Interviewer: Which residue gives this site its character?

Designer: A tryptophan in a loop of the target, a peptidoglycan binding-like domain-containing protein from Rhodospirillales. A 63-residue minibinder gathers side chains around its ring. Every structure and binding effect here is inferred by computation, not observed.

Interviewer: The target sequence is: MPNLYQLKSSIDESASADEDDVLAVKTALNRIGYYDDPGWGISSYPDRNLFDAIQKFQTDFGLTSDRVMKPGGPTEKELAARSPIYRCVRCGGPHGGVYGPICHKCLEREQNS

The starting binder is: SNSDEMEDELERLVAEALREARRGNKRAIRAILRPIIRLARANGLSHDLVNAIMEAIEKVFRQ

Backbone model:
């Protein structure tokens, strides 16, 4: 059973969001064409484009279009089904699963130690 | 004051990010955004301000 990444807290515009949660959701939404980075890569900051992407995803899949993702909520479940993100077995951070169970950052750290 | 020091540091970082955006240097922009975001979180800067900063950098980068 794959170790799917799970949100630690809600992502909403009125509150601070967990950096790994933001990276996970941006990466997932980018993979399926809802989030576009500004040209220099995906950051951990919950920018306006993230919330616009969440809302568009919610609308397209018949979810409540509130621009909010709650841990274990319907938006997270729908996104995970369509664009799974995995939890690194070393650091717990989000990754695309390209290198197996370990994220790119942890793999580089082990190669350089 | 701490507010003046924060504003000076933010201004310096944003100016540097804009310079690197003119050069097309993605890696430098990412590196400079890290302390900008840290400063914004530590001082409770509004999302509107941070989004405006990021949008300005993007506009220059995409010229």
């Amino acid at each position: 059973m794959p170790n799917l990444y799970q949100l630690k807290s809600s992502i909403d515009e009125s509150a601070s969001a967990d950096e790994d949660d933001v990276l996970a959701v941006k990466t997932a939404l980018n993979r399926i064409g809802y989030y576009d980075d500004p040209g220099w890569g995906i950051s951990s900051y919950p920018d306006r484009n993230l919330f616009d992407a969440i809302q568009k995803f919610q609308t397209d899949f018949g979810l409540t279009s509130d621009r909010v993702m709650k841990p274990g909520g319907p938006t997270e479940k729908e996104l995970a089904a369509r664009s799974p993100i995995y939890r690194c077995v070393r650091c717990g951070g989000p990754h695309g699963g390209v290198y197996g169970p370990i994220c790119h950052k942890c793999l580089e750290r082990e190669q350089n130690s | 004051s701490n507010s003046d020091e924060m504003e000076d540091e933010l201004e310096r970082l944003v100016a540097e990010a804009l310079r690197e955006a003119r050069r097309g240097n993605k890696r430098a922009i990412r590196a400079i955004l890290r302390p900008i975001i840290r400063l914004a979180r530590a001082n409770g800067l509004s999302h509107d301000l941070v989004n405006a900063i990021m949008e300005a950098i993007e506009k220059v980068f995409r010229q």

How do they meet?

Designer: Through binder helices 2 and 3. Their Lys26, Ile29, Arg30, Leu33, Ile57, Glu58 and Phe61 surround that tryptophan, Trp40. Binder Ile37, His47, Val50 and Met54 meet target Tyr45, while binder Asn51 and Glu55 engage target Arg48. Each step edits the current lead, the best binder so far.

Interviewer: Suppose we swap Glu58 to Arg. Is that an upgrade?

Designer: No, a predicted downgrade. Glu58, in helix 3, lies against target Pro38 and Trp40; arginine keeps only Trp40. Binder Glu55 also loses its salt bridge to target Arg48, and binder Arg62 its hydrogen bond to the Pro38 backbone. Reversing the charge may unsettle these neighbours.

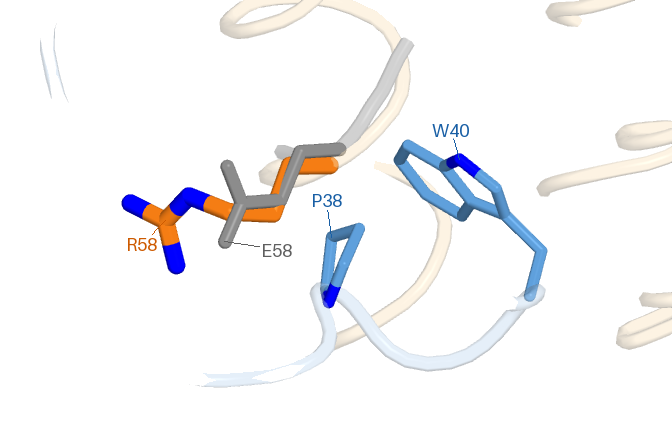
Glu58 to Arg beside target Pro38 and Trp40, with the old side chain gray, the new one orange and target residues blue. These views use one predicted model apiece and draw its polar contacts as dashes; the text counts only contacts that most of the models share.

Interviewer: Following Arg38 to Lys and Val50 to Ile, how does the binder compare?

Designer: It is predicted to bind better, and becomes the current lead. Binder position 38, in helix 2, has no steady contact either way. Position 50, in helix 3, stays against target Tyr45, where an extra carbon may fill space. Binder Arg41 trades its salt bridge with target Glu19 for contact with Tyr45, and binder Asp48 pairs with target Arg48. Neither edit can take sole credit.

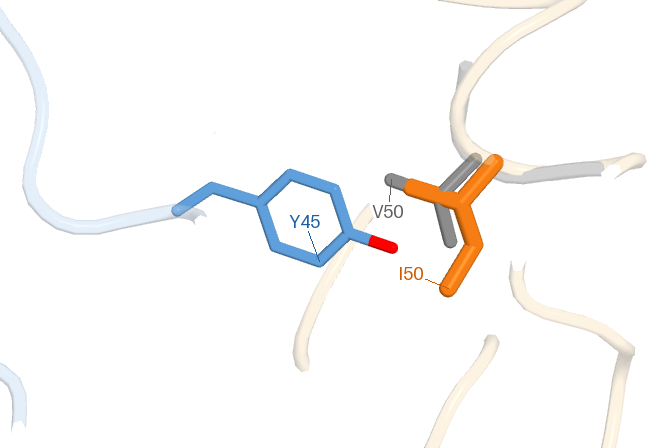
Val50 to Ile beside target Tyr45.

Interviewer: How would Arg41 to Tyr with Arg62 to Pro change the interaction?

Designer: It would be expected to weaken sharply, with no reliable bound arrangement. Arg41, in helix 2, rests on target Tyr45, and Arg62, ending helix 3, hydrogen-bonds to the backbone of target Asp37 and Pro38. Proline cannot donate those bonds, though either edit could be responsible.

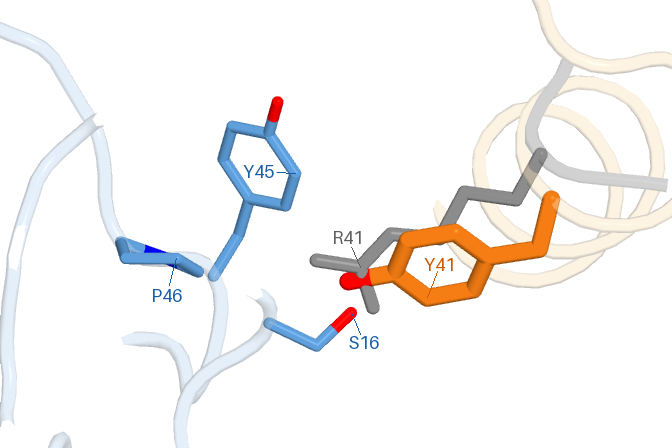
Arg41 to Tyr, laid onto the earlier design's pose, near target Ser16, Tyr45 and Pro46.

Interviewer: Would Arg30 to Phe with Arg62 to Gln be an upgrade?

Designer: No, a modelled downgrade. In helix 2, Phe30 spreads across target Trp40, Gly41, Ile42 and Ser43, but lacks arginine's hydrogen bond to the Trp40 backbone. Gln62 only grazes target Pro38. Even with a new salt bridge from binder Arg34 to target Glu19, broader contact apparently cannot replace the backbone bonds.

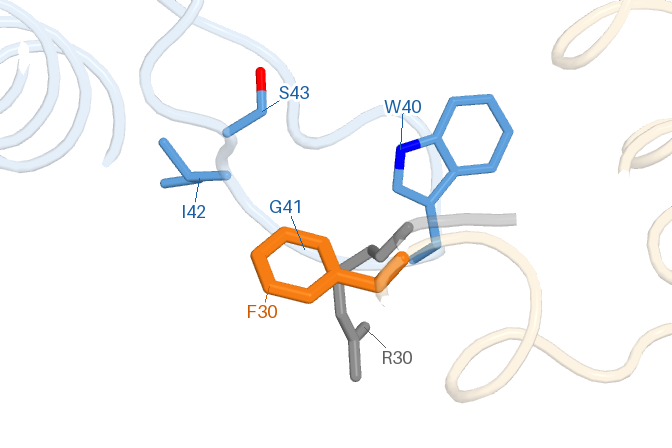
Arg30 to Phe beside target Trp40, Gly41, Ile42 and Ser43.

Interviewer: After Asn51 to Ser, how does binding compare?

Designer: It is predicted to be far worse. Asn51, in helix 3, leans on target Arg48 and hydrogen-bonds to its backbone. With serine, no dependable pose emerges, perhaps because it is too short to bridge the gap.

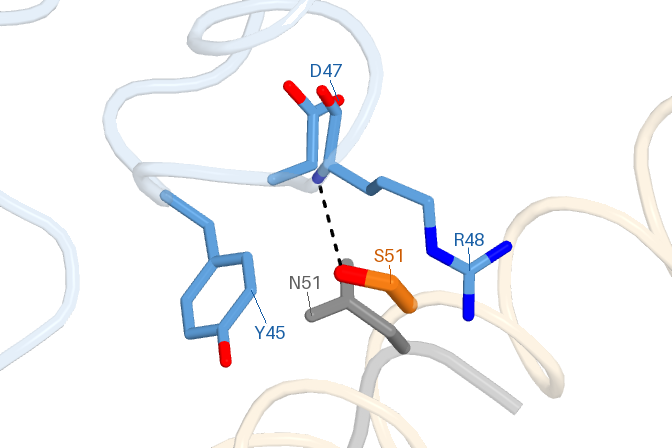
Asn51 to Ser near target Tyr45, Asp47 and Arg48.

Interviewer: What would Lys26 to Arg with Arg62 to Lys do?

Designer: Weaken the computed interaction. In helix 2, Arg26 keeps lysine's contact with target Trp40 and now hydrogen-bonds to the target's Gly39 backbone. Lys62, however, loses both backbone bonds and just brushes target Pro38. That suggests arginine's forked, multi-donor tip matters there beyond its charge.

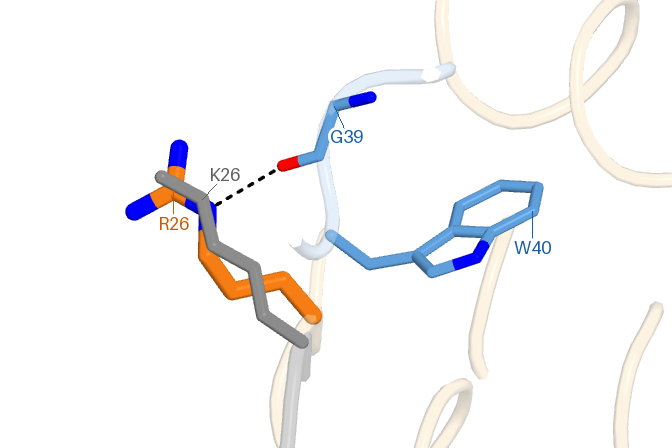
Lys26 to Arg beside target Gly39 and Trp40.

Interviewer: Suppose we make Asp8 to Arg and Glu58 to Arg. An upgrade?

Designer: No, a large predicted downgrade. Position 8, in helix 1, has no lasting target contact before or after. Arg58 again gives up target Pro38, and the bridge from binder Glu55 to target Arg48 again disappears. The contacts don't explain why this drop is steeper.

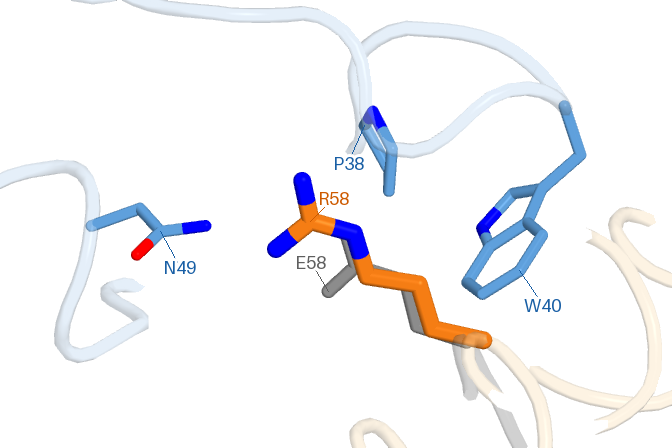
Glu58 to Arg near target Pro38, Trp40 and Asn49.

Interviewer: How does the binder fare following Ile37 to Met?

Designer: Far worse, by prediction. Both side chains touch target Tyr45 from helix 2, but binder Arg41 and His47 lose that tyrosine, including the histidine's hydrogen bond. His47 turns to the target's Glu13 backbone, and binder Arg34 pairs with target Glu19. Compact, branched isoleucine may organise this patch better than flexible methionine.

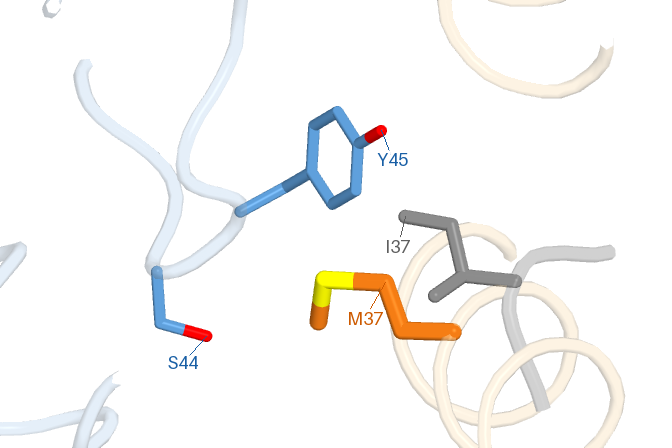
Ile37 to Met beside target Ser44 and Tyr45.

Interviewer: How would Leu33 to Gln with Glu55 to Asp affect the interaction?

Designer: It would likely weaken greatly, and the modelled placement becomes uncertain. Leu33, in helix 2, gives target Trp40 a nonpolar surface, which glutamine would make polar. Glu55, in helix 3, forms a salt bridge with target Arg48, and aspartate has less reach. Either could hurt.

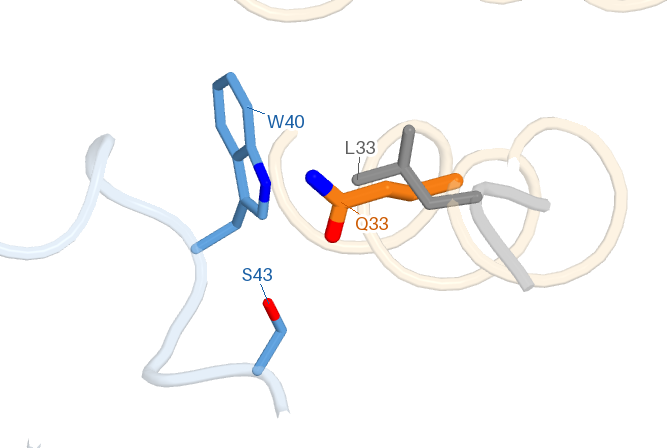
Leu33 to Gln near target Trp40 and Ser43.

Interviewer: Is Met54 to Asp with Glu55 to Ile an upgrade?

Designer: No, a steep computed downgrade, without a trustworthy pose. Met54, in helix 3, sits against target Tyr45, where burying a charge is probably costly. Isoleucine, meanwhile, cannot form the salt bridge to target Arg48.

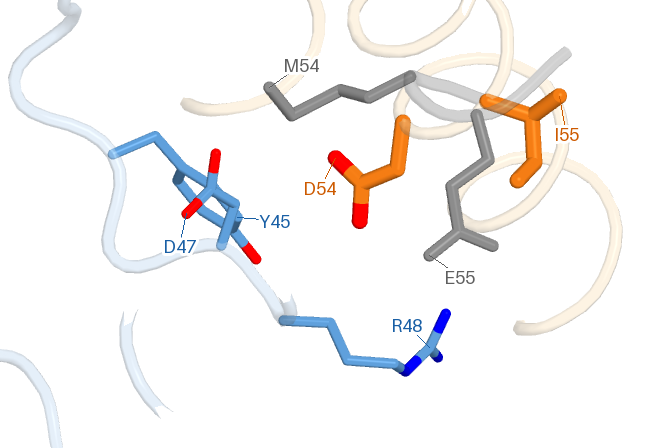
Met54 to Asp and Glu55 to Ile, laid onto the earlier design's pose, near target Tyr45, Asp47 and Arg48.

Interviewer: With Arg30 to Glu and Arg62 to Tyr, how does it compare?

Designer: It is expected to bind far worse. Glu30 loses the backbone bond to target Trp40 and hardly reaches the residue. Tyr62 contacts and hydrogen-bonds to target Pro38 but misses Asp37, and binder Phe61 loses target Gly39. The loop's backbone oxygens probably suit arginine's donors better than a carboxylate.

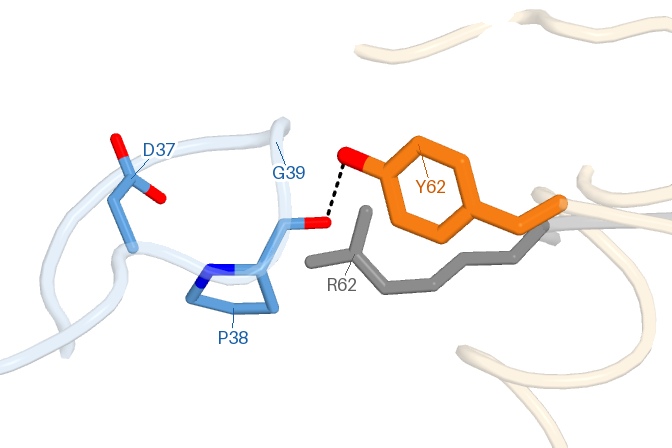
Arg62 to Tyr beside target Asp37, Pro38 and Gly39.

Interviewer: How would Met54 to Ile change things?

Designer: It would strengthen predicted binding, so this step gives the new current lead. Isoleucine keeps methionine's contact with target Tyr45, and binder Asn51 gains contact with target Asp47. A stiffer nonpolar side chain may seat helix 3 more snugly.

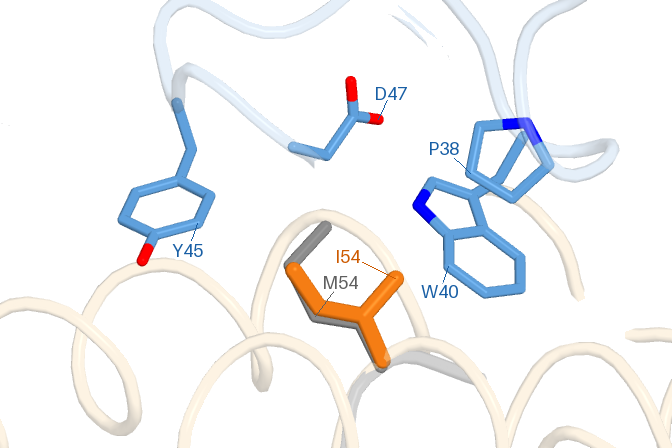
Met54 to Ile near target Pro38, Trp40, Tyr45 and Asp47.

Interviewer: Suppose we try Ile29 to Arg and Ile54 to Val. Any upgrade?

Designer: No, a large predicted downgrade, with no convincing complex. Ile29, in helix 2, borders target Trp40, and arginine would bring charge into that nonpolar cluster. Valine offers target Tyr45 one carbon less. Their effects can't be separated.

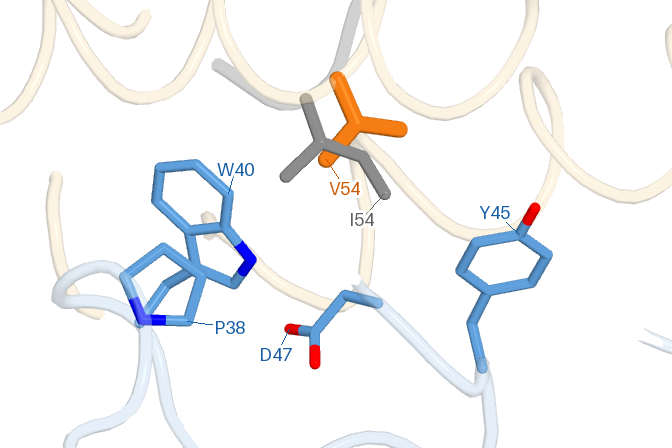
Ile54 to Val, laid onto the earlier design's pose, near target Pro38, Trp40, Tyr45 and Asp47.

Interviewer: Following Leu33 to Ile and Glu55 to Val, where does the binder stand?

Designer: Far below the current lead in modelled binding. Ile33 still touches target Trp40, but Val55 forfeits the salt bridge to target Arg48 and makes no steady contact. That is the visible loss, though the altered shape at 33 may contribute.

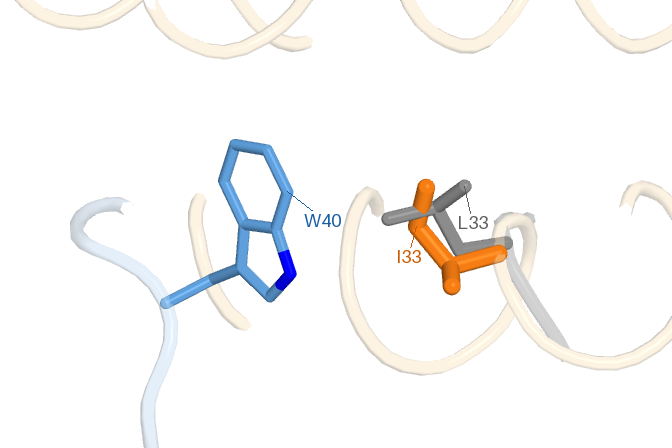
Leu33 to Ile beside target Trp40.

Interviewer: What would Ala52 to Ser do to the interaction?

Designer: It likely wouldn't change predicted binding, and the current lead stays. Neither residue at this helix 3 position holds a contact with the target. Binder Ile54 picks up target Pro38, to no evident benefit.

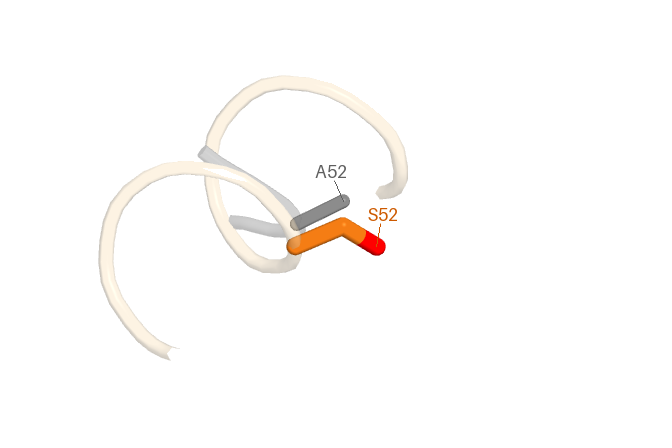
Ala52 to Ser, with no target residue close enough to draw.

Interviewer: Would Phe61 to Leu with Arg62 to Tyr be an upgrade?

Designer: No, a severe downgrade in the predictions. Phe61, late in helix 3, covers target Gly39 and Trp40; leucine keeps only Trp40. Tyr62 skims target Pro38 and Gly39 without arginine's backbone bonds. Small gains elsewhere, such as binder Ile54 reaching Trp40, apparently don't compensate.

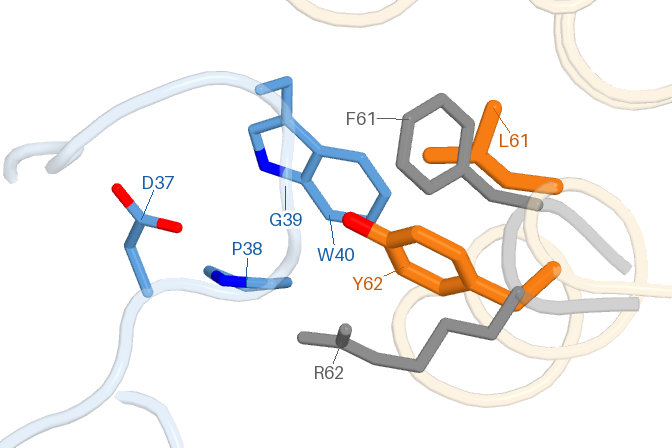
Arg62 to Tyr and Phe61 to Leu beside target Asp37, Pro38, Gly39 and Trp40.

Interviewer: After Lys26 to Gln and Asn51 to Asp, how does binding compare?

Designer: It is computed to be far worse, and the pose is no longer reliable. Lys26 lies along target Trp40, and glutamine is shorter. Asn51 touches target Asp47 and Arg48 and bonds to the latter's backbone. Aspartate would put negative charge beside Asp47, a plausible but unisolated cause.

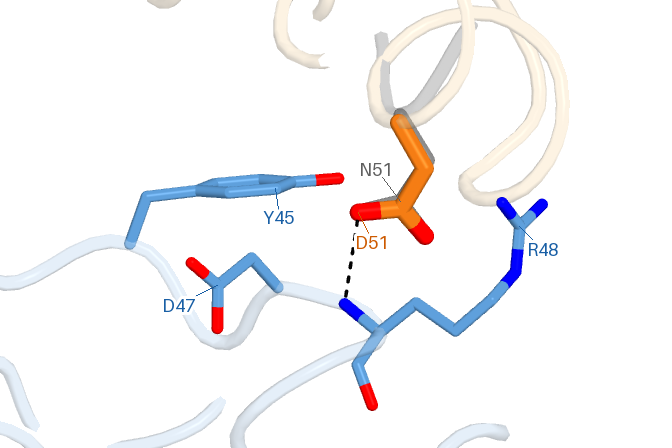
Asn51 to Asp near target Tyr45, Asp47 and Arg48.

Interviewer: How would Asn51 to Trp with Ile57 to Val change the interaction?

Designer: It would be expected to strengthen it, and both edits enter the current lead. Binder Trp51 keeps contact with target Asp47 and Arg48, adds target Glu13, Tyr45 and Phe51, and hydrogen-bonds to the backbone of Pro46 instead of Arg48. Val57, in helix 3, meets target Trp40 as isoleucine does. The broad ring is a tempting explanation, but the edits come together.

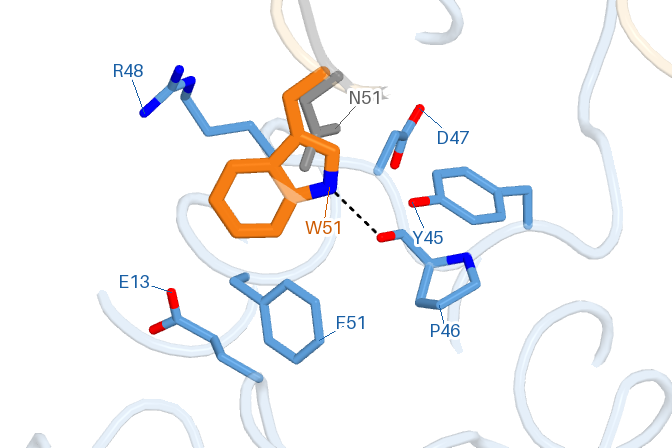
Asn51 to Trp among target Glu13, Tyr45, Pro46, Asp47, Arg48 and Phe51.

Interviewer: Suppose we then swap Trp51 to Ser. Is that an upgrade?

Designer: No, a large predicted downgrade. Serine touches only target Arg48, losing the wider contacts and the bond to target Pro46. Since Val57 stays, this supports an important role for the tryptophan itself.

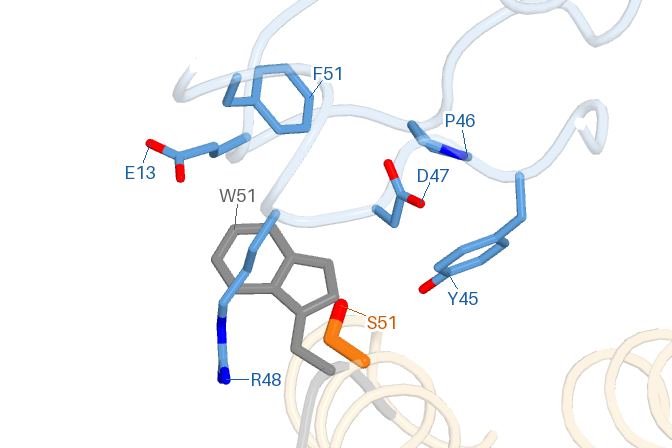
Trp51 to Ser near target Glu13, Tyr45, Pro46, Asp47, Arg48 and Phe51.

Interviewer: Which design comes out best overall?

Designer: The one carrying Arg38 to Lys, Val50 to Ile, Asn51 to Trp, Met54 to Ile and Ile57 to Val. It is predicted to bind far better than the start, with a confidently modelled interface.

Its sequence is: SNSDEMEDELERLVAEALREARRGNKRAIRAILRPIIKLARANGLSHDLIWAIIEAVEKVFRQ

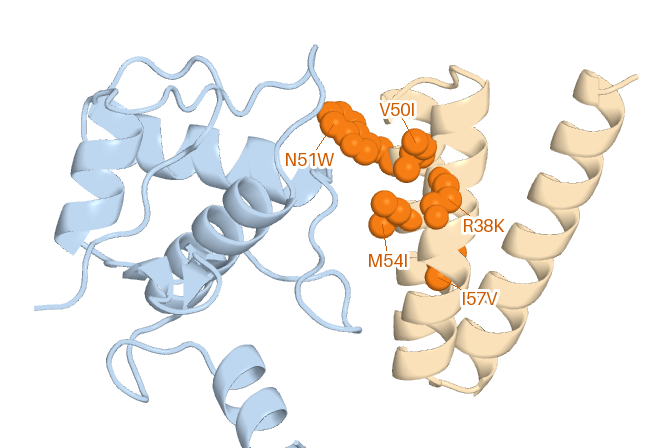
The final complex, with the target pale blue, the binder pale orange and side chains that differ from the start as orange spheres.

Interviewer: So what does this target want from a binder?

Designer: The predictions favor nonpolar cover for two target rings. Trp40 takes binder Ile29, Leu33, Val57 and Phe61, flanked by Lys26 and Glu58. Tyr45 takes branched isoleucines at binder positions 37, 50 and 54, plus a hydrogen bond from His47. Binder position 51 suits a large ring that also donates a hydrogen bond.

Around those, they favor arginines at binder positions 30 and 62 to bond with the target loop's backbone, and glutamate at 55 for target Arg48. They argue against serine at 51, methionine at 37 and arginine at 58. More tentatively, since those edits come in pairs, they discourage putting polar or charged groups into the nonpolar clusters, or giving up the backbone bonds and that salt bridge.